# A nanobody at the strands of a Psychrobacter phospholipid-binding protein

An exposed β-strand poses a double problem for a binder: its polar backbone needs hydrogen-bond partners, while the nonpolar side chains beside it need a cover of matching shape. This site, on a phospholipid-binding protein from Psychrobacter, combined both demands and had charged residues at its rim.

Target sequence: MAKKVPEGQQCLNYNGKSPATPSMTVSNIPTGAESLVFVYNDVSNKRMQHGGHGIVEFALPEGATSAEVPRVFGHTYEVPVGIEMVAEYRNRKGEAGGAYKPPCSGGKNHLYTVDVQAWQGDSVLAETTVEMGRY

Starting nanobody: QVQLQESGGGLVQAGGSLRLSCAASGSDVSELDVDWDRQAPGKQRELVATISDFDTIKYADSVKGRFTISRDNAKNTVYLQMNSLKPEDTAVYYCNAVKELEDGPMTIYWGQGTQVTVSS

This is the structural model for those sequences.
Amino acid sequence: MAKKVPEGQQCLNYNGKSPATPSMTVSNIPTGAESLVFVYNDVSNKRMQHGGHGIVEFALPEGATSAEVPRVFGHTYEVPVGIEMVAEYRNRKGEAGGAYKPPCSGGKNHLYTVDVQAWQGDSVLAETTVEMGRY
Amino acid sequence: QVQLQESGGGLVQAGGSLRLSCAASGSDVSELDVDWDRQAPGKQRELVATISDFDTIKYADSVKGRFTISRDNAKNTVYLQMNSLKPEDTAVYYCNAVKELEDGPMTIYWGQGTQVTVSS
């Protein structure tokens, strides 16, 4: 059975209810990691791959081996303490921007993912892709 | 706390085989999405194989037909059987897991890696 985006976590255009990034914990963070970078994608839409739904960075406390990452609400430039926007989501001309675009296919069963990366300087120490679900 | 212990890496001649193991503790491996990825010197990390908690399996094109991912619930372990090894398979191999708690956060667990070296 394919995982679905939870009801209400789709974009506001399709009746989302305070949609935000999935709640995430990252464990076994490699020694020396300085931040976690989250790259949000619609892999079913070539224009929205590689961070089309936004890119944010979470600063790690020195020596952290795990992190509870705050949720980032969609459709706003406001981000939680400890989060920086790396790239706003891609949008059509005239649409409001923000740090995170929730799933917004209109129910066309697109696959949404987040790439989660641990960084030290210019090096990626660890990376995985998490399926957020279909919408 | 879920921990992943990789083992089975080493030095092997081209054409040979290795089996990597990813032993889980702190969670049943049946509840995890597990992947193997690899990183060769000077290259980006590359997904090799995945097995979902529902037993959906995917492979990178570069390893299809040579590598097999499997899960052994009795041993709480995911395996990567690597056959017909080539020098370009030389890399550090990482076992990673994602656990989704009902009504809780998705949790990512990164492995520490095991070196595979394929000599010509």

All structures and binding outcomes here were computed, not measured. Residues are numbered sequentially along each chain, without an antibody numbering scheme.

Initially, the nanobody's CDR3 paired backbone to backbone with target Ser23, Thr25 and Ser27. Beside it, framework Trp110 lay against target Val26, Ile29, Pro30, Leu36, Val116, Ala118 and Ala126. Each step mutated the template, meaning the best design up to that point.

## Step 1: E100D, I108L and Y109P

Introducing E100D, I108L and Y109P brought a steep decline in predicted binding, with no reliable pose. In the template's CDR3, Glu100 formed a salt bridge with target Lys3, Ile108 covered a nonpolar patch including target Val26, Val116 and Val130, and Tyr109 rested on target Ser27. Proline may have distorted the paired strand, but the mutations were not separated.

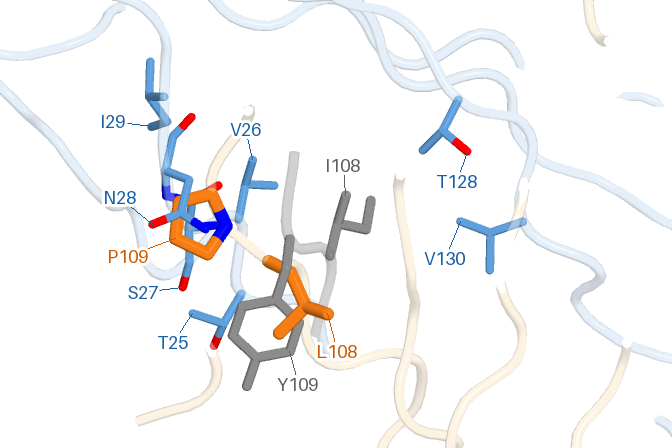
I108L and Y109P overlaid on the earlier pose, with old side chains gray, new ones orange and target residues, including Val26, Ser27 and Val130, blue. In every panel, a dashed line is a polar contact in that particular model; the text counts only contacts that most of the models share.

## Step 2: P105Q, M106Y and T107W

With P105Q, M106Y and T107W installed, the nanobody was predicted to be a far inferior binder, and no convincing complex emerged. The original residues lay along target Pro22 to Thr25, with binder Met106 supplying backbone hydrogen bonds. Enlarging all three plausibly crowded this closely paired stretch.

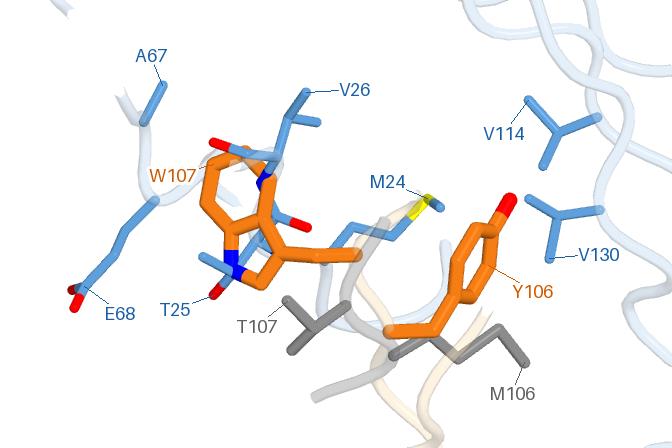
T107W and M106Y overlaid on the earlier pose, near target Met24, Thr25 and Val130.

## Step 3: F54P and I108F

On mutation to F54P and I108F, expected affinity fell sharply and the pose became uncertain. Phe54 in CDR2 had touched target Met1. Proline removed that aromatic surface, while a rigid ring at binder position 108 may have overfilled the nonpolar patch.

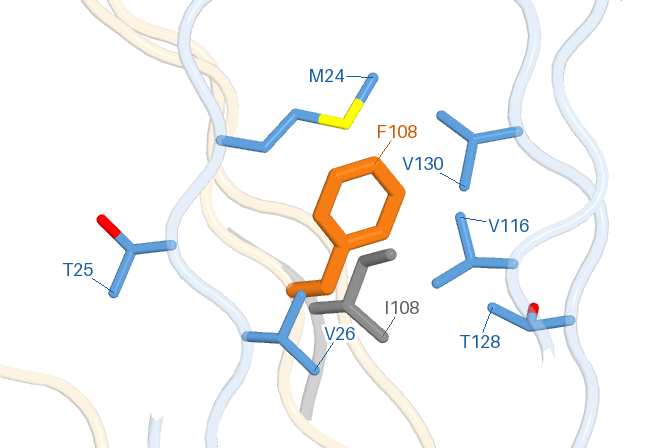
I108F beside target Met24, Val26, Val116 and Val130.

## Step 4: D35S and M106L

Introducing D35S and M106L produced no real shift in predicted binding, so the template stayed. Binder Asp35 had hydrogen-bonded to target Thr128, which serine hardly reached. Leu106 kept the backbone pairing and the contact with target Pro22 but left Met24 and Val130. The lost contacts appeared dispensable in this setting.

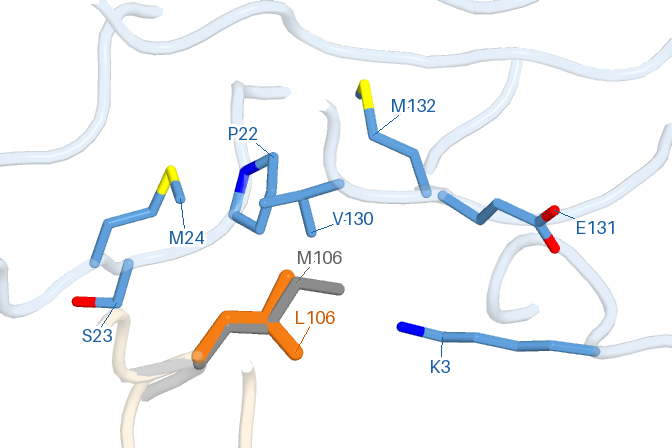
M106L near target Pro22, Met24 and Val130.

## Step 5: D35H

With D35H installed, the nanobody was modelled as an equivalent binder, and the template was retained. Histidine preserved the hydrogen bond to target Thr128, suggesting that a negative charge was unnecessary there. A backbone hydrogen bond to target Asn28 passed from binder Trp110 to Val2.

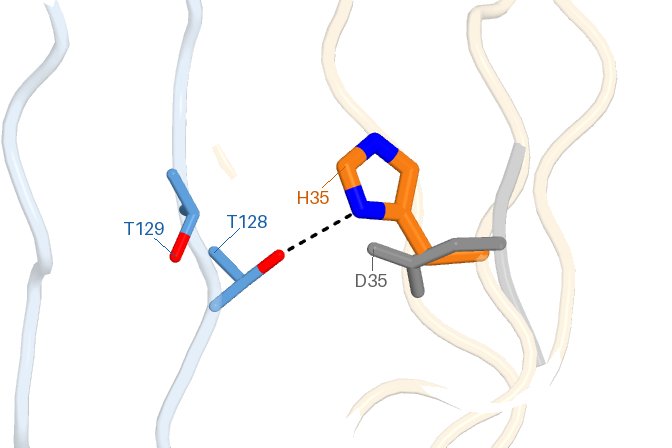
D35H beside target Thr128 and Thr129.

## Step 6: N96L

On mutation to N96L, predicted affinity dropped steeply, leaving no dependable pose. Asn96, at the base of CDR3, had only grazed target Glu127 and Thr128, so its contacts did not explain the loss. Its small polar side chain may have supported the loop's shape.

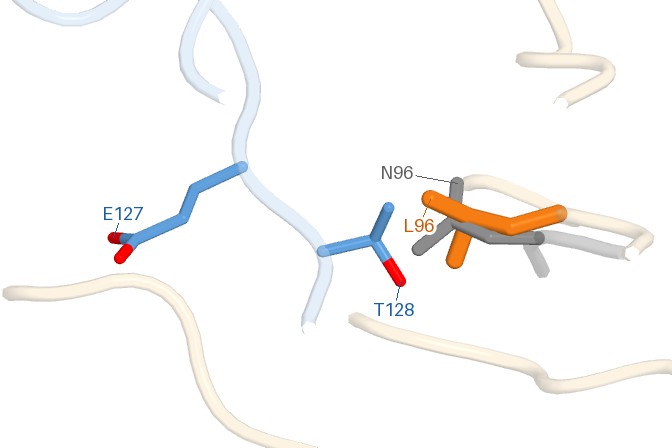
N96L near target Glu127 and Thr128.

## Step 7: I108M

Introducing I108M caused a decline in predicted binding. Methionine kept the backbone bonds to target Thr25 and Ser27 but no longer covered Met24 or Val130. Binder Pro105 also lost target Met24, and Trp110 replaced Asp35 as the hydrogen-bond partner of target Thr128. Branched isoleucine apparently filled the patch better than a flexible chain.

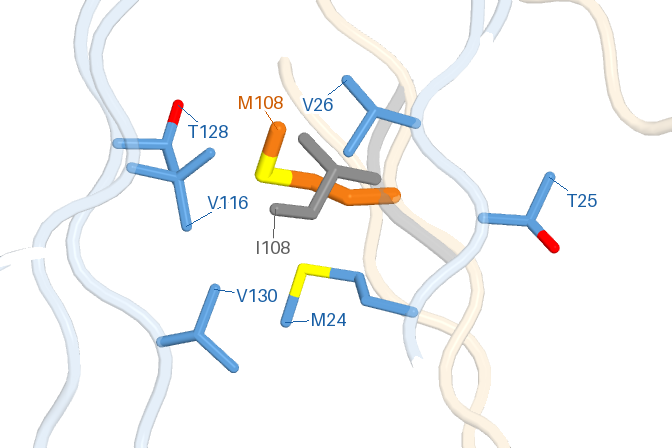
I108M among target Met24, Val26, Val116, Thr128 and Val130.

## Step 8: P105I

With P105I installed, the nanobody was predicted to be a superior binder and became the template. Isoleucine touched target Ser23 and Met24, as proline had, and binder Trp110 lost its backbone bond to target Asn28. These contacts did not account for the gain, but a β-branched residue may have suited the extended backbone better.

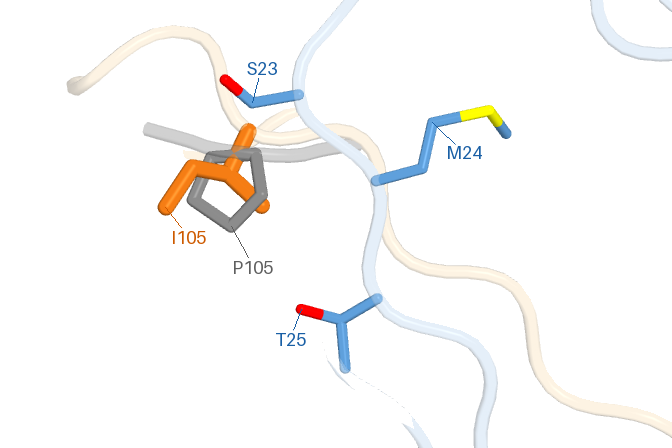
P105I beside target Ser23, Met24 and Thr25.

## Step 9: I105T and M106V

On mutation to I105T and M106V, expected affinity increased, and both were carried forward. Thr105 still lay against target Ser23 and Met24. Whereas Met106 in the template touched target Lys3 and Met24, valine covered Pro22, Met24 and Val130 with the backbone pairing intact. Both newcomers favor β-strands, a possible shared advantage.

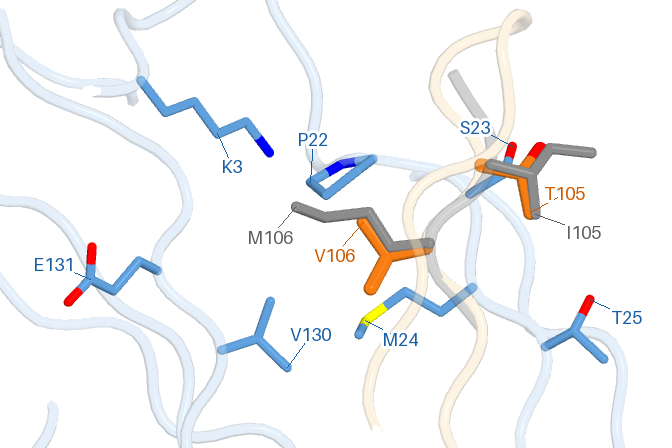
M106V and I105T near target Pro22, Ser23, Met24 and Val130.

## Step 10: F54Y and I108V

Introducing F54Y and I108V left predicted binding essentially unchanged, and neither was adopted. Tyr54 kept the contact with target Met1. The shorter Val108 held its backbone bonds but withdrew from target Met24, Val116 and Val130, while binder Trp110 reached target Gln117. Valine was either tolerated or offset by the tyrosine.

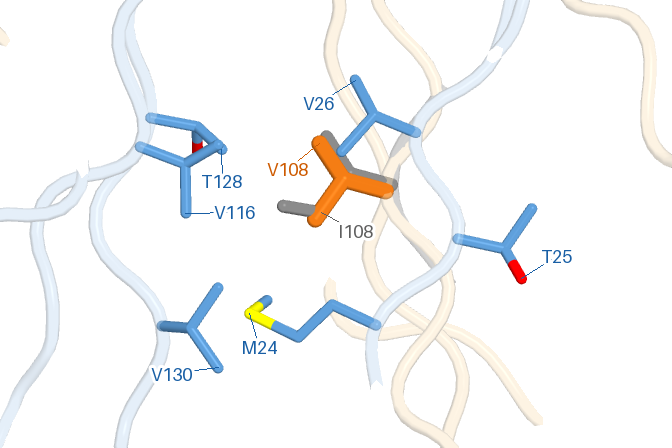
I108V among target Met24, Val26, Val116, Thr128 and Val130.

## Step 11: F54Y, K99L and E102P

With F54Y, K99L and E102P installed, the nanobody was computed to be a better binder and became the template. Tyr54 extended from target Met1 to Ala2, while binder Thr107 lost its packing on target Thr25. CDR3 positions 99 and 102 made no lasting target contact before or after. They may have shaped the loop, so tyrosine alone could not be credited.

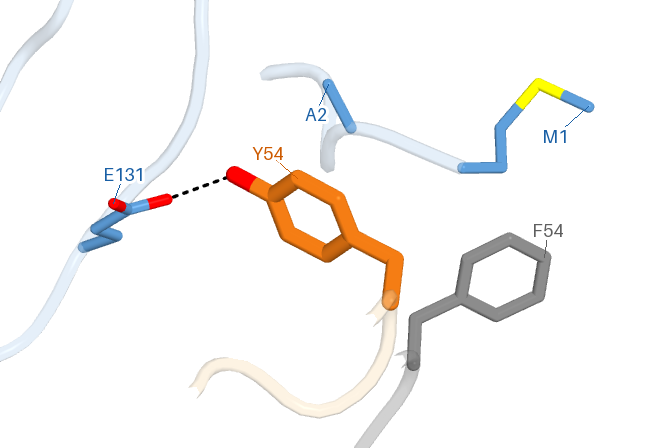
F54Y near target Met1, Ala2 and Glu131.

## Step 12: I108R and Y109P

On mutation to I108R and Y109P, predicted affinity fell drastically, and no credible pose remained. Binder Ile108 had covered target Val26, Val116 and Val130, and Tyr109 had lain on target Ser27 and Asn28. Burying a charge among valines is costly, and proline lacks a backbone NH, so either could have upset the interface.

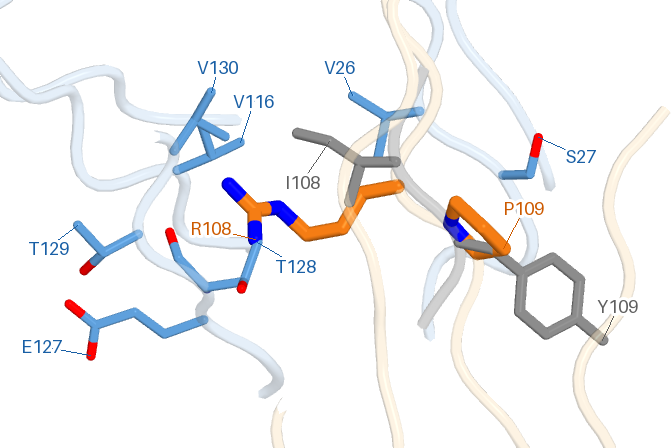
I108R and Y109P overlaid on the earlier pose, near target Val26, Ser27, Val116 and Val130.

## Step 13: Y54K and I108F

Introducing Y54K and I108F brought a large decline in predicted binding, without a trustworthy pose. Lysine replaced the ring that had covered target Met1 and Ala2. Phenylalanine at binder position 108 again accompanied a severe loss, consistent with crowding of the target's valines, although it was never tested alone.

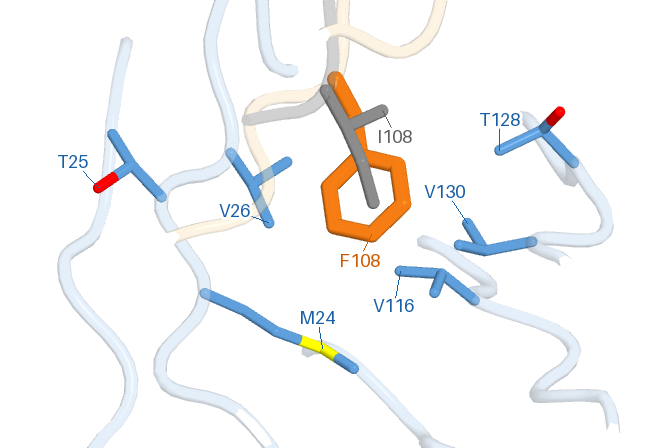
I108F beside target Val26, Val116, Thr128 and Val130.

## Step 14: T105F and I108V

With T105F and I108V installed, the nanobody was predicted to be an inferior binder. Phe105 kept target Ser23 but lost Met24. Val108 touched target Met24, Val26 and Thr128 but gave up Val116 and Val130. Since valine had appeared in a neutral pair earlier, suspicion fell on the bulky ring, though the background differed.

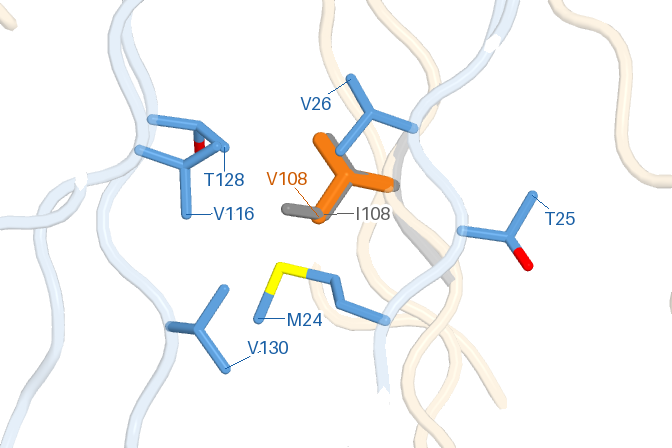
I108V near target Met24, Val26, Val116 and Thr128.

## Step 15: T107D

On mutation to T107D, expected affinity stayed about level, and the template was kept. Threonine and aspartate both merely brushed target Thr25. This CDR3 side chain probably pointed toward solvent, where a charge cost little.

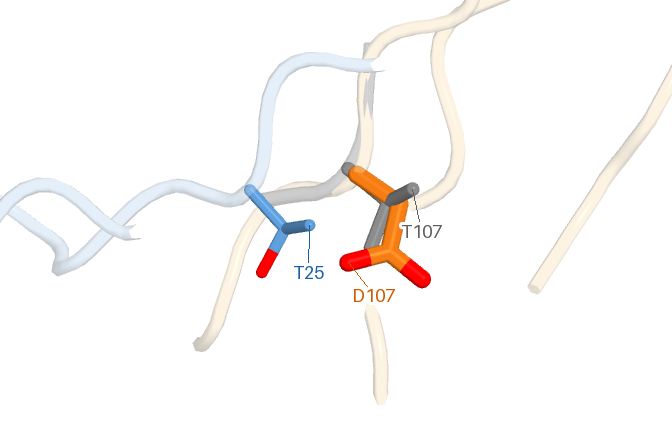
T107D beside target Thr25.

## Step 16: D28P and E100H

Introducing D28P and E100H gave a large improvement in predicted binding, and both entered the template. Binder position 28, in CDR1, had no persistent target contact in either form. His100 gave up glutamate's salt bridge with target Lys3, instead packing against that lysine and hydrogen-bonding to the backbone of target Glu131.

Binder Asp33 and Asp53 now formed salt bridges with Lys3, although Asp33 also came near the like-charged Glu131. This reorganization plausibly drove the gain, but proline may have contributed by stiffening CDR1.

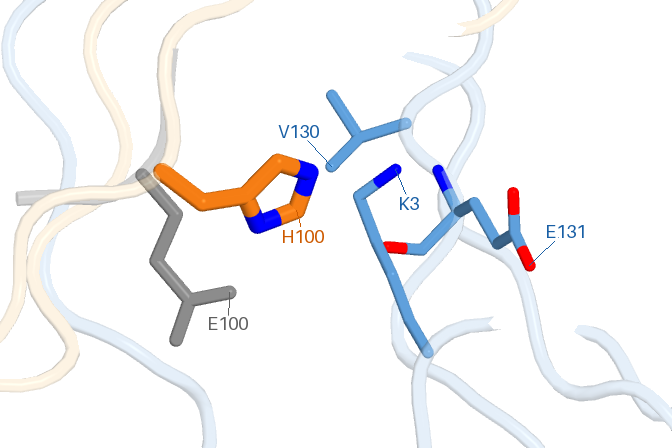
E100H near target Lys3, Val130 and Glu131.

## Step 17: D53S and V106I

With D53S and V106I installed, the nanobody was modelled as an equivalent binder, so the template stood. Ser53 reduced the salt bridge with target Lys3 to a hydrogen bond. Binder Ile106 and Ile108 gained packing on target Met24, and Thr105 traded a hydrogen bond to target Ser23 for packing. Added nonpolar contact may have balanced weaker polar interactions.

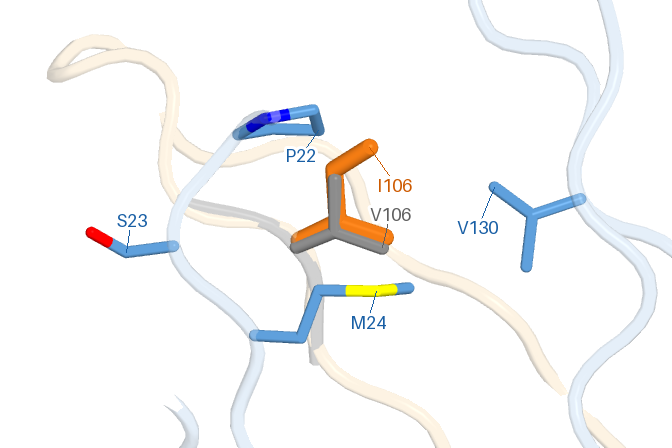
V106I near target Pro22, Ser23, Met24 and Val130.

## What the target asked of a binder

The best design came from step 16 and carried D28P, F54Y, K99L, E100H, E102P, P105T and M106V. It was predicted to bind far better than the starting nanobody, with a confidently modelled interface.

Final nanobody: QVQLQESGGGLVQAGGSLRLSCAASGSPVSELDVDWDRQAPGKQRELVATISDYDTIKYADSVKGRFTISRDNAKNTVYLQMNSLKPEDTAVYYCNAVLHLPDGTVTIYWGQGTQVTVSS

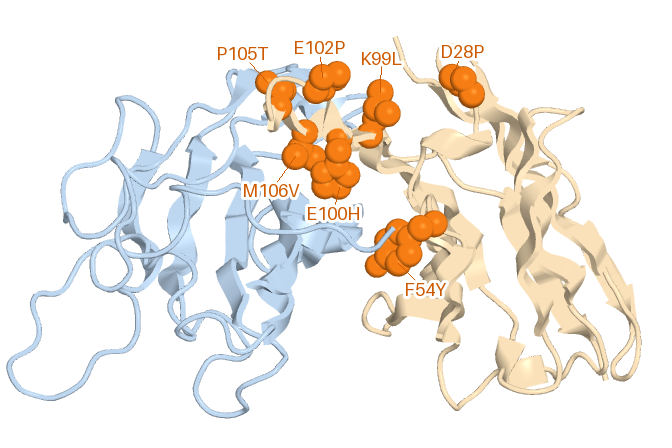
The final complex, with the target pale blue, the binder pale orange and side chains that differ from the start as orange spheres.

The predictions favored a CDR3 strand paired with target Ser23, Thr25 and Ser27 through binder positions 106 and 108. Isoleucine was the best-supported residue at 108, over the target's valines, with compact aliphatic residues at 106 and β-branched ones at 105. Binder Trp110, never mutated, covered the adjoining nonpolar surface throughout the confident models.

At the rim, the favored arrangement had binder Tyr54 against target Met1, Ala2 and Glu131, His100 between target Lys3 and Glu131, and Asp33 and Asp53 meeting the lysine's charge. Binder positions 35 and 107 tolerated polar substitutions.

The predictions argued directly against leucine at binder position 96 and methionine at 108. On evidence from combined mutations only, they also disfavored aromatic rings at 105 to 108, arginine at 108, proline at 109, and proline or lysine at 54.